The target was an MPN domain-containing protein from Sphingomonas, possibly a single domain of the full protein. Its binding site spanned a helix, neighbouring strands and nearby loops, and the binder was a 123-residue nanobody.

Target sequence: MIRTRQDALALFAGLDRDGGEAMGIAYLGSERMLLGLRHVAGHSDSVTVPVARIARDAILLGAGAVLIAHNHPDGDTRPSAADLALTRRLAQGLAALDVMLLDHLILGGGEVLSLREQGML

Starting nanobody: EVQLVESGGGLVQPGGSLRLSCAASGFTFSDYAMSWVRQAPGKGLEWIGTIYISGSTFYNPSLKSLVTISRDNSKNTLYLQMNSLRAEDTATYYCGALYLGGGIYDQDYKDYWGQGTTVTVSS

Backbone model:
């Protein structure tokens, strides 16, 4: 079960092991049970996973919530404009399906930024 | 070419039972989690359940007493057993396949969906 920030961080351990940007996507059920986990590697200013793919996965897994994280290899956890735009689009698309975007975590240099804690989600 | 083909739908009387099949080809079936989803006329998609590669199976709590999902990896086939059917179970039933392996090139991962089979529960 994914109930705490520490649980979430353990879930996304290893996103930075190849030195590039990667995104983790966790699909959560009732009581925040982990229903599935995907890793997506990318070289863009944001991960290019379409919102529609995440939405379809949530439907196929029966997820009521989604949690995402990605790393910044340079260690700077500040979100880019693209990160914020993706987060907003994803939150809106999932909400239309009664799926909550629980948080978007940015990892860098051993630091973590939660977009929800920053009021950006 | 990847295919998921549902079969076994049709007309059934209230209180009856029905087993749906989803035949898979064109991918390594045993590496995929498999799901059943349905859509009643004029309604949104409703998740029924998912069976994982381990065999662990999770169900929509509102349907759990009525359905059983199983898979046969030797036949590349997913099954949905439905019991005590009611008119509200009238829907198109879809199977889906998800790869949950977490590889580093997941940008190329694909989910697969069938075209659906229709179940009508009516006197």
């Amino acid at each position: 079960m994914i109930r705490t920030r520490q649980d979430a961080l353990a879930l996304f351990a290893g996103l930075d092991r190849d030195g590039g940007e990667a995104m983790g996507i966790a699909y959560l059920g009732s009581e925040r049970m982990l229903l599935g986990l995907r890793h997506v590697a990318g070289h863009s200013d944001s991960v290019t996973v379409p919102v529609a793919r995440i939405a379809r996965d949530a439907i196929l897994l029966g997820a009521g919530a989604v949690l995402i994280a990605h790393n910044h290899p340079d260690g700077d956890t500040r979100p880019s404009a693209a990160d914020l735009a993706l987060t907003r689009r994803l939150a809106q698309g999932l909400a239309a399906l009664d799926v909550m975007l629980l948080d978007h975590l940015i990892l860098g240099g051993g630091e973590v930024l939660s977009l929800r804690e920053q009021g950006m989600l | 070419e990847v295919q998921l083909v549902e079969s076994g739908g049709g007309l059934v009387q209230p209180g009856g039972s029905l087993r749906l099949s989803c035949a898979a080809s064109g991918f390594t079936f045993s590496d995929y989690a498999m799901s059943w989803v349905r859509q009643a006329p004029g309604k949104g998609l409703e998740w029924i359940g998912t069976i994982y590669i381990s065999g662990s199976t999770f169900y929509n709590p509102s349907l759990k007493s009525l359905v059983t999902i199983s898979r046969d990896n030797s036949k590349n086939t997913l099954y949905l057993q439905m019991n005590s059917l009611r008119a509200e179970d009238t829907a198109t039933y879809y199977c889906g396949a998800l790869y949950l392996g977490g590889g580093i090139y997941d940008q190329d991962y694909k989910d697969y969906w069938g075209q659906g089979t229709t179940v009508t529960v009516s006197s």

All structures and binding effects here were predicted by computer, not measured. Numbering runs sequentially along each chain, not by an antibody scheme. Each candidate was made from the best design so far, the incumbent, and compared with it.

The first candidate carried L100→Q in the binder's CDR3, where leucine lightly brushed target residues L35 through R38 and L61. With this mutation, the nanobody was predicted to bind far worse. It had no reliable placement on the target, perhaps because a polar amide suited this partly greasy patch poorly.

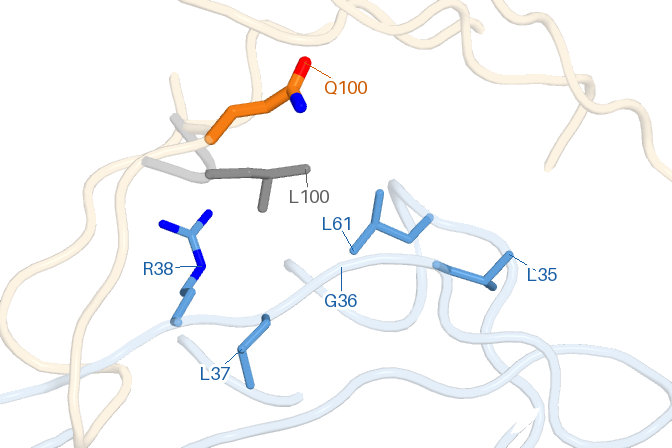
L100→Q overlaid on the earlier pose, with the old side chain gray, the new one orange, and target L35, G36, L37, R38 and L61 blue. Dashes in these pictures mark polar contacts in a single prediction; the text goes by what most predictions agree on, which may be fewer bonds.

L100→G removed the same side chain, and its glancing contacts, altogether. In the model, this candidate performed far worse than the incumbent. No convincing complex emerged. Together with glutamine, glycine suggested that the position needed nonpolar bulk, however light its contacts looked.

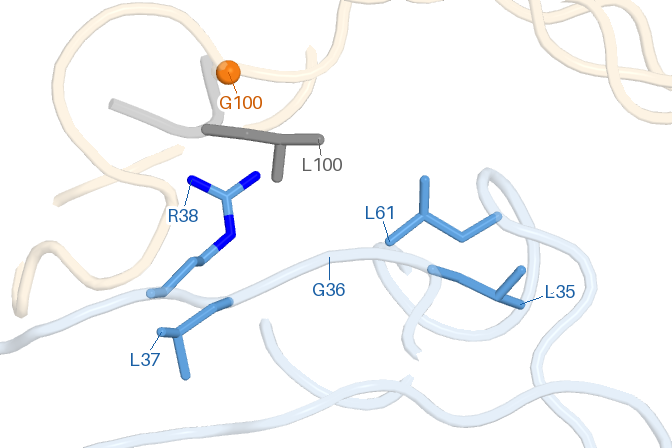
L100→G overlaid on the earlier pose, beside target L35 through R38 and L61.

Next came G102→K, at a CDR3 glycine with no consistent target contact. The computed verdict was neutral, so the starting design stayed. Lysine found no lasting partner either, and probably faced solvent.

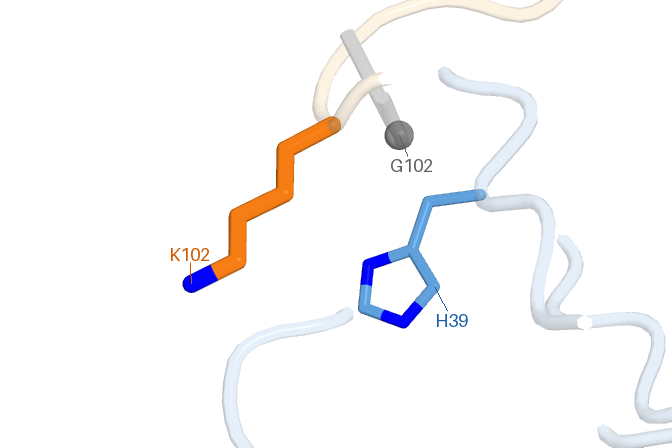
G102→K, shown with target H39.

F58→T in CDR2 replaced a phenylalanine that rested against target M33 and L35. It produced tighter predicted binding and became the incumbent. Threonine made no regular target contact, while binder W113 gained packing against target R56. Removing the bulky ring may have let the nanobody settle better, though the local contacts alone did not explain the gain.

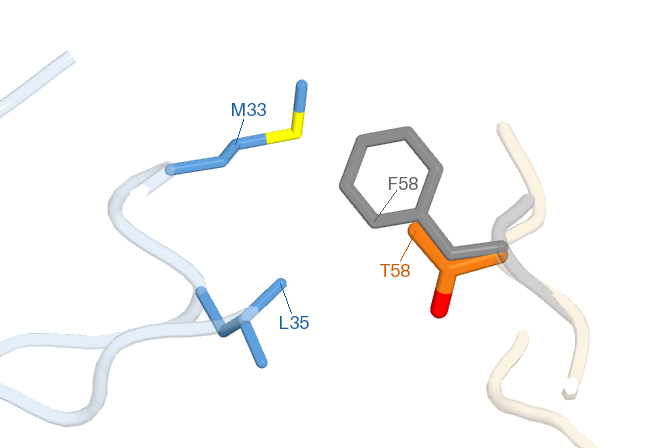
F58→T beside target M33 and L35.

S35→D changed a CDR1 serine that lay against target L60 and hydrogen-bonded to its backbone. The prediction classed it as strongly affinity-reducing. The binding geometry became uncertain. Aspartate normally cannot donate a hydrogen bond as serine does, and burying its charge beside a leucine was probably costly.

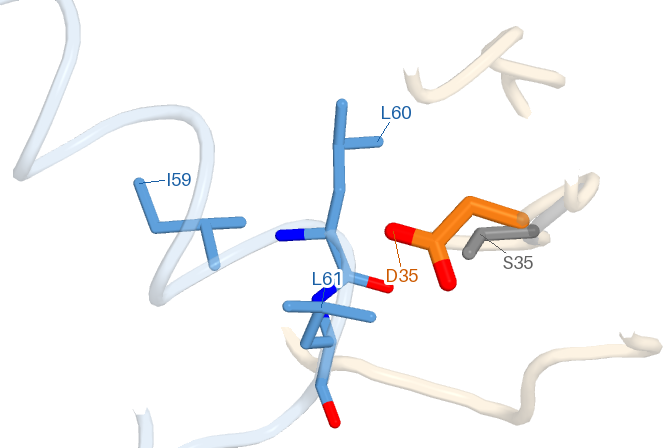
S35→D overlaid on the earlier pose, near target I59, L60 and L61.

Y109→Q exchanged a CDR3 tyrosine that leaned on target R38 and R53, its backbone hydrogen-bonded to the latter. The mutant was expected to bind about equally well and was not kept. Glutamine only grazed R53. Binder Y52 gained packing on target L35, while binder W113 lost its contact with target R56. The ring at 109 seemed dispensable here.

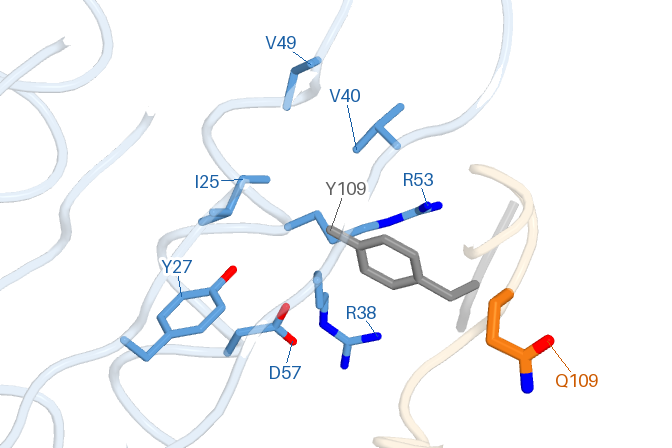
Y109→Q among target residues including R38, V40, R53 and D57.

L98→P altered a CDR3 leucine nestled against D57, L60 and L61 of the target helix. The candidate's modelled binding fell far below the incumbent's. No dependable bound arrangement was found. Proline lacks leucine's reach and restricts the backbone, so it may have disturbed both the packing and the base of the loop.

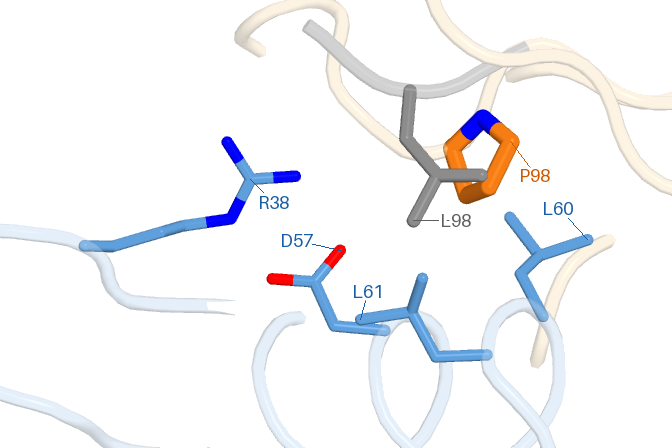
L98→P overlaid on the earlier pose, with target R38, D57, L60 and L61.

T50→W replaced a CDR2 threonine that hydrogen-bonded to the backbone of target L60. The predicted verdict was a large loss. The nanobody could not be placed with confidence. Tryptophan removed the hydroxyl and was probably too large for the space beside the helix.

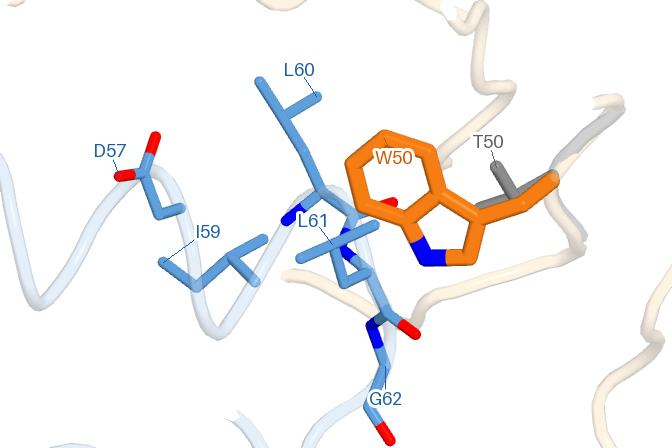
T50→W overlaid on the earlier pose, near target D57 and I59 through G62.

G103→K added a side chain at a CDR3 glycine that had no persistent partner on the target. Predicted binding tightened, and the mutation joined F58→T in the incumbent. Lysine formed a salt bridge with target D18 and packed against D18, H39 and A41. Next door, binder I104 gained backbone-to-backbone hydrogen bonds with target H39 and A41, plus packing on V40. This pairing along the target's strand plausibly supplied part of the benefit.

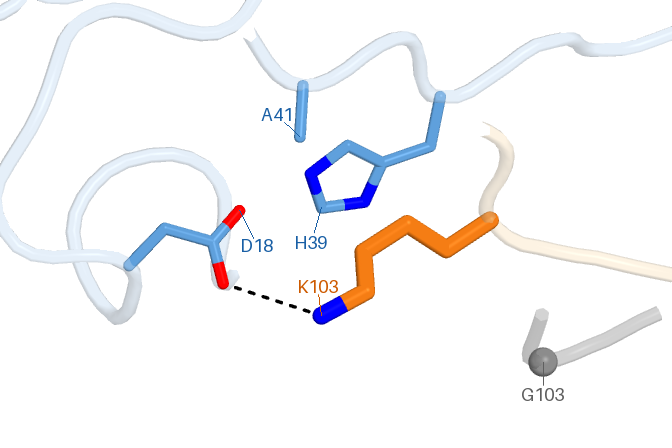
G103→K with target D18, H39 and A41, the old binder overlaid on the new pose.

L98→P was then tried in this new background, where the leucine still sat against target D57, L60 and L61. It was computed to be sharply affinity-reducing. Again there was no trustworthy complex, suggesting that the added strand contacts could not make up for a proline here.

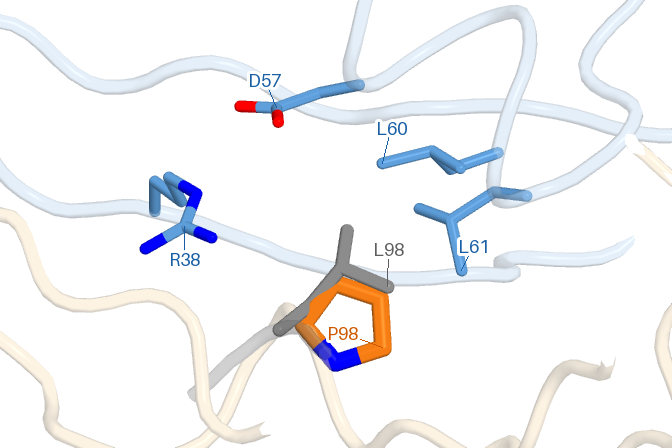
L98→P beside target R38, D57, L60 and L61.

K103→Y swapped out the lysine that bridged to target D18 and touched H39 and A41. The nanobody was predicted to bind about as well, so lysine stayed. Tyrosine lay against the same residues and target R17, without a salt bridge. Having a side chain to cover this patch therefore seemed more important than its charge.

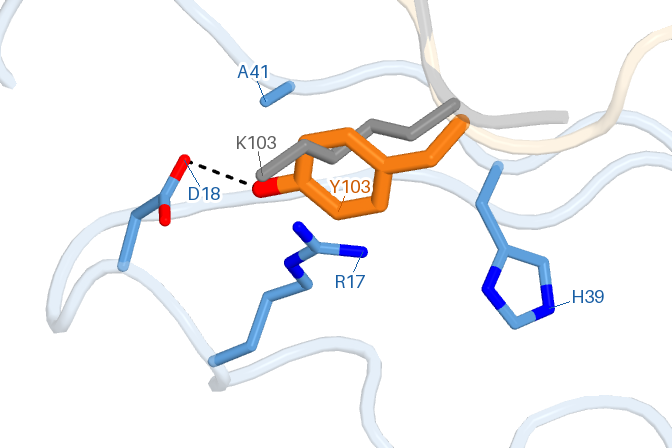
K103→Y with target R17, D18, H39 and A41.

Y52→R changed a CDR2 tyrosine that hydrogen-bonded to the backbone of target L35 and pressed against L35 and L61. This candidate performed worse than the incumbent in the prediction. Arginine kept the hydrogen bond but lost the packing. Elsewhere, binder L100 gained contact with target L61, and binder Y105 lost contact with target H43. The hydrogen bond alone was apparently not enough.

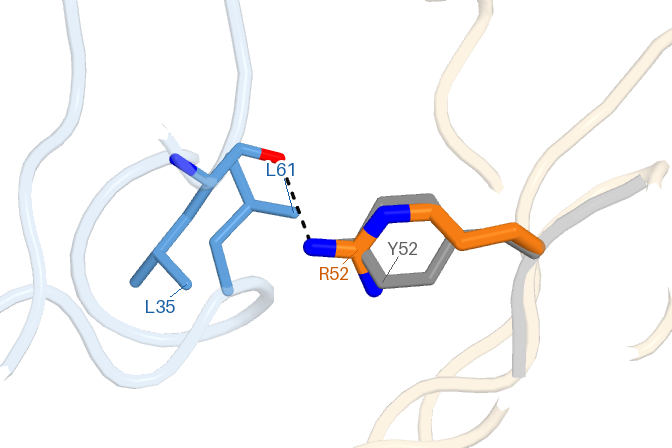
Y52→R beside target L35 and L61.

Y52→M put a flexible, nonpolar side chain in place of that same tyrosine against target L35 and L61. The modelled verdict was a loss. Methionine merely skimmed both leucines and made no hydrogen bond. Tyrosine probably suited the spot by offering a flat packing surface and a hydroxyl together.

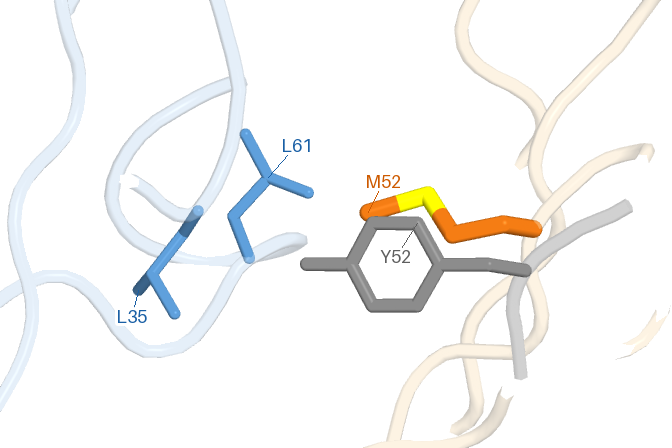
Y52→M beside target L35 and L61.

Y105→R replaced a CDR3 tyrosine resting on target A41 and H43. It gave roughly equivalent predicted binding, leaving the incumbent unchanged. Arginine made only faint contact with target V40, A41 and G42, and binder Q107 stopped packing against target H43. The lost packing appeared to contribute little.

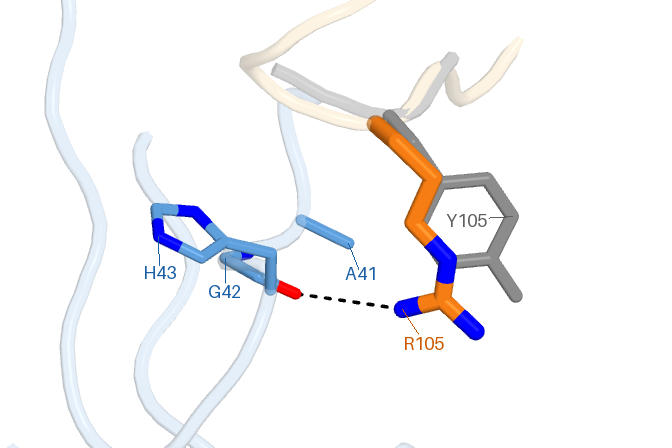
Y105→R with target A41, G42 and H43.

Q107→D changed a CDR3 glutamine that both packed against target H43 and hydrogen-bonded to it. The prediction classed it as affinity-enhancing, and it was carried forward. Aspartate kept the hydrogen bond without the packing. Binder Y109 gained a backbone hydrogen bond to target R38 but lost its bond to Y27 and its packing on D57, while binder D106 lost its bond to target H43. A short carboxylate may have suited the histidine better, although so much rearrangement left the cause unclear.

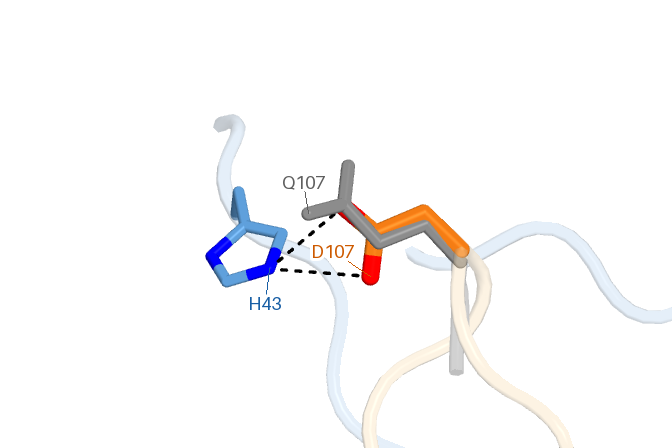
Q107→D beside target H43.

L100→Q was revisited in this incumbent, where the leucine now packed against target G36 and R38. With glutamine there, the nanobody was expected to bind far worse. It again lacked a well-defined position on the target, consistent with a continuing need for nonpolar bulk.

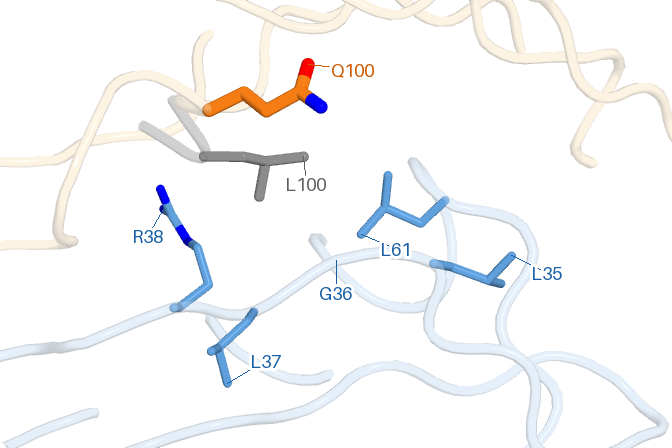
L100→Q overlaid on the earlier pose, near target L35 through R38 and L61.

Y52→R was also repeated, with the tyrosine now lying against target L35 and hydrogen-bonding to its backbone. The candidate's computed performance was far worse than the incumbent's. Arginine again preserved only the hydrogen bond. New packing by binder D106 on target T48 and binder D107 on target H43 did not compensate. Losing the ring likely hurt, but the contacts did not explain why the penalty was larger this time.

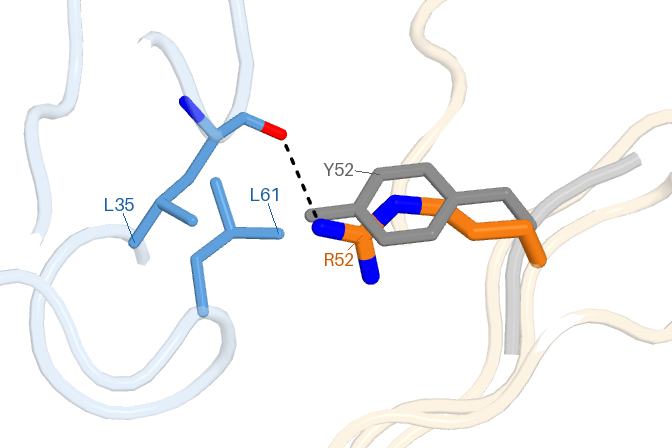
Y52→R shown with target L35 and L61.

The best design combined F58→T, G103→K and Q107→D. It was predicted to bind far better than the start, with a confidently modelled interface.

Final nanobody: EVQLVESGGGLVQPGGSLRLSCAASGFTFSDYAMSWVRQAPGKGLEWIGTIYISGSTTYNPSLKSLVTISRDNSKNTLYLQMNSLRAEDTATYYCGALYLGGKIYDDDYKDYWGQGTTVTVSS

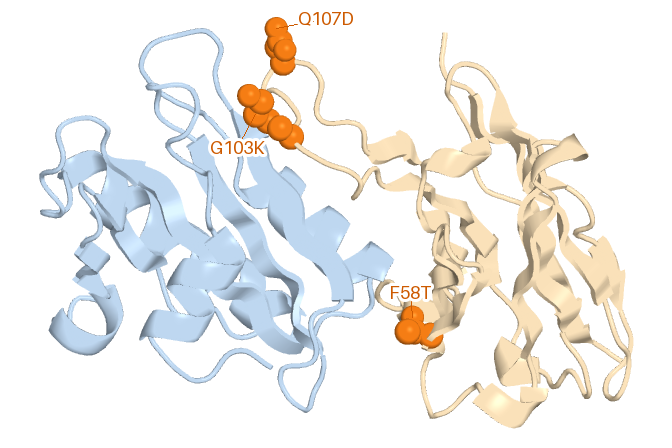
The whole final complex, with the target pale blue, the binder pale orange and the side chains that differ from the start as orange spheres.

Overall, the predictions favored a binder that wrapped the target's I59, L60 and L61 in hydrophobic side chains. Binder L98 did this alongside framework residues V37, L45, W47 and W113, though those framework positions were never varied. Small hydroxyl-bearing residues at binder positions 35 and 50 reached the backbone of target L60. Along the target's strand, the preferred binder residues were tyrosine at 52 and leucine at 100, with threonine favored over phenylalanine at 58.

The predictions also favored a CDR3 whose backbone paired with target H39 and A41, with a substantial side chain such as lysine or tyrosine at 103 and aspartate at 107 facing target H43. Binder positions 102, 105 and 109 each tolerated the one replacement tried. The changes to avoid in the binder, by these predictions, were a negative charge at 35, great bulk at 50, proline at 98, a polar or missing side chain at 100, and loss of the tyrosine at 52.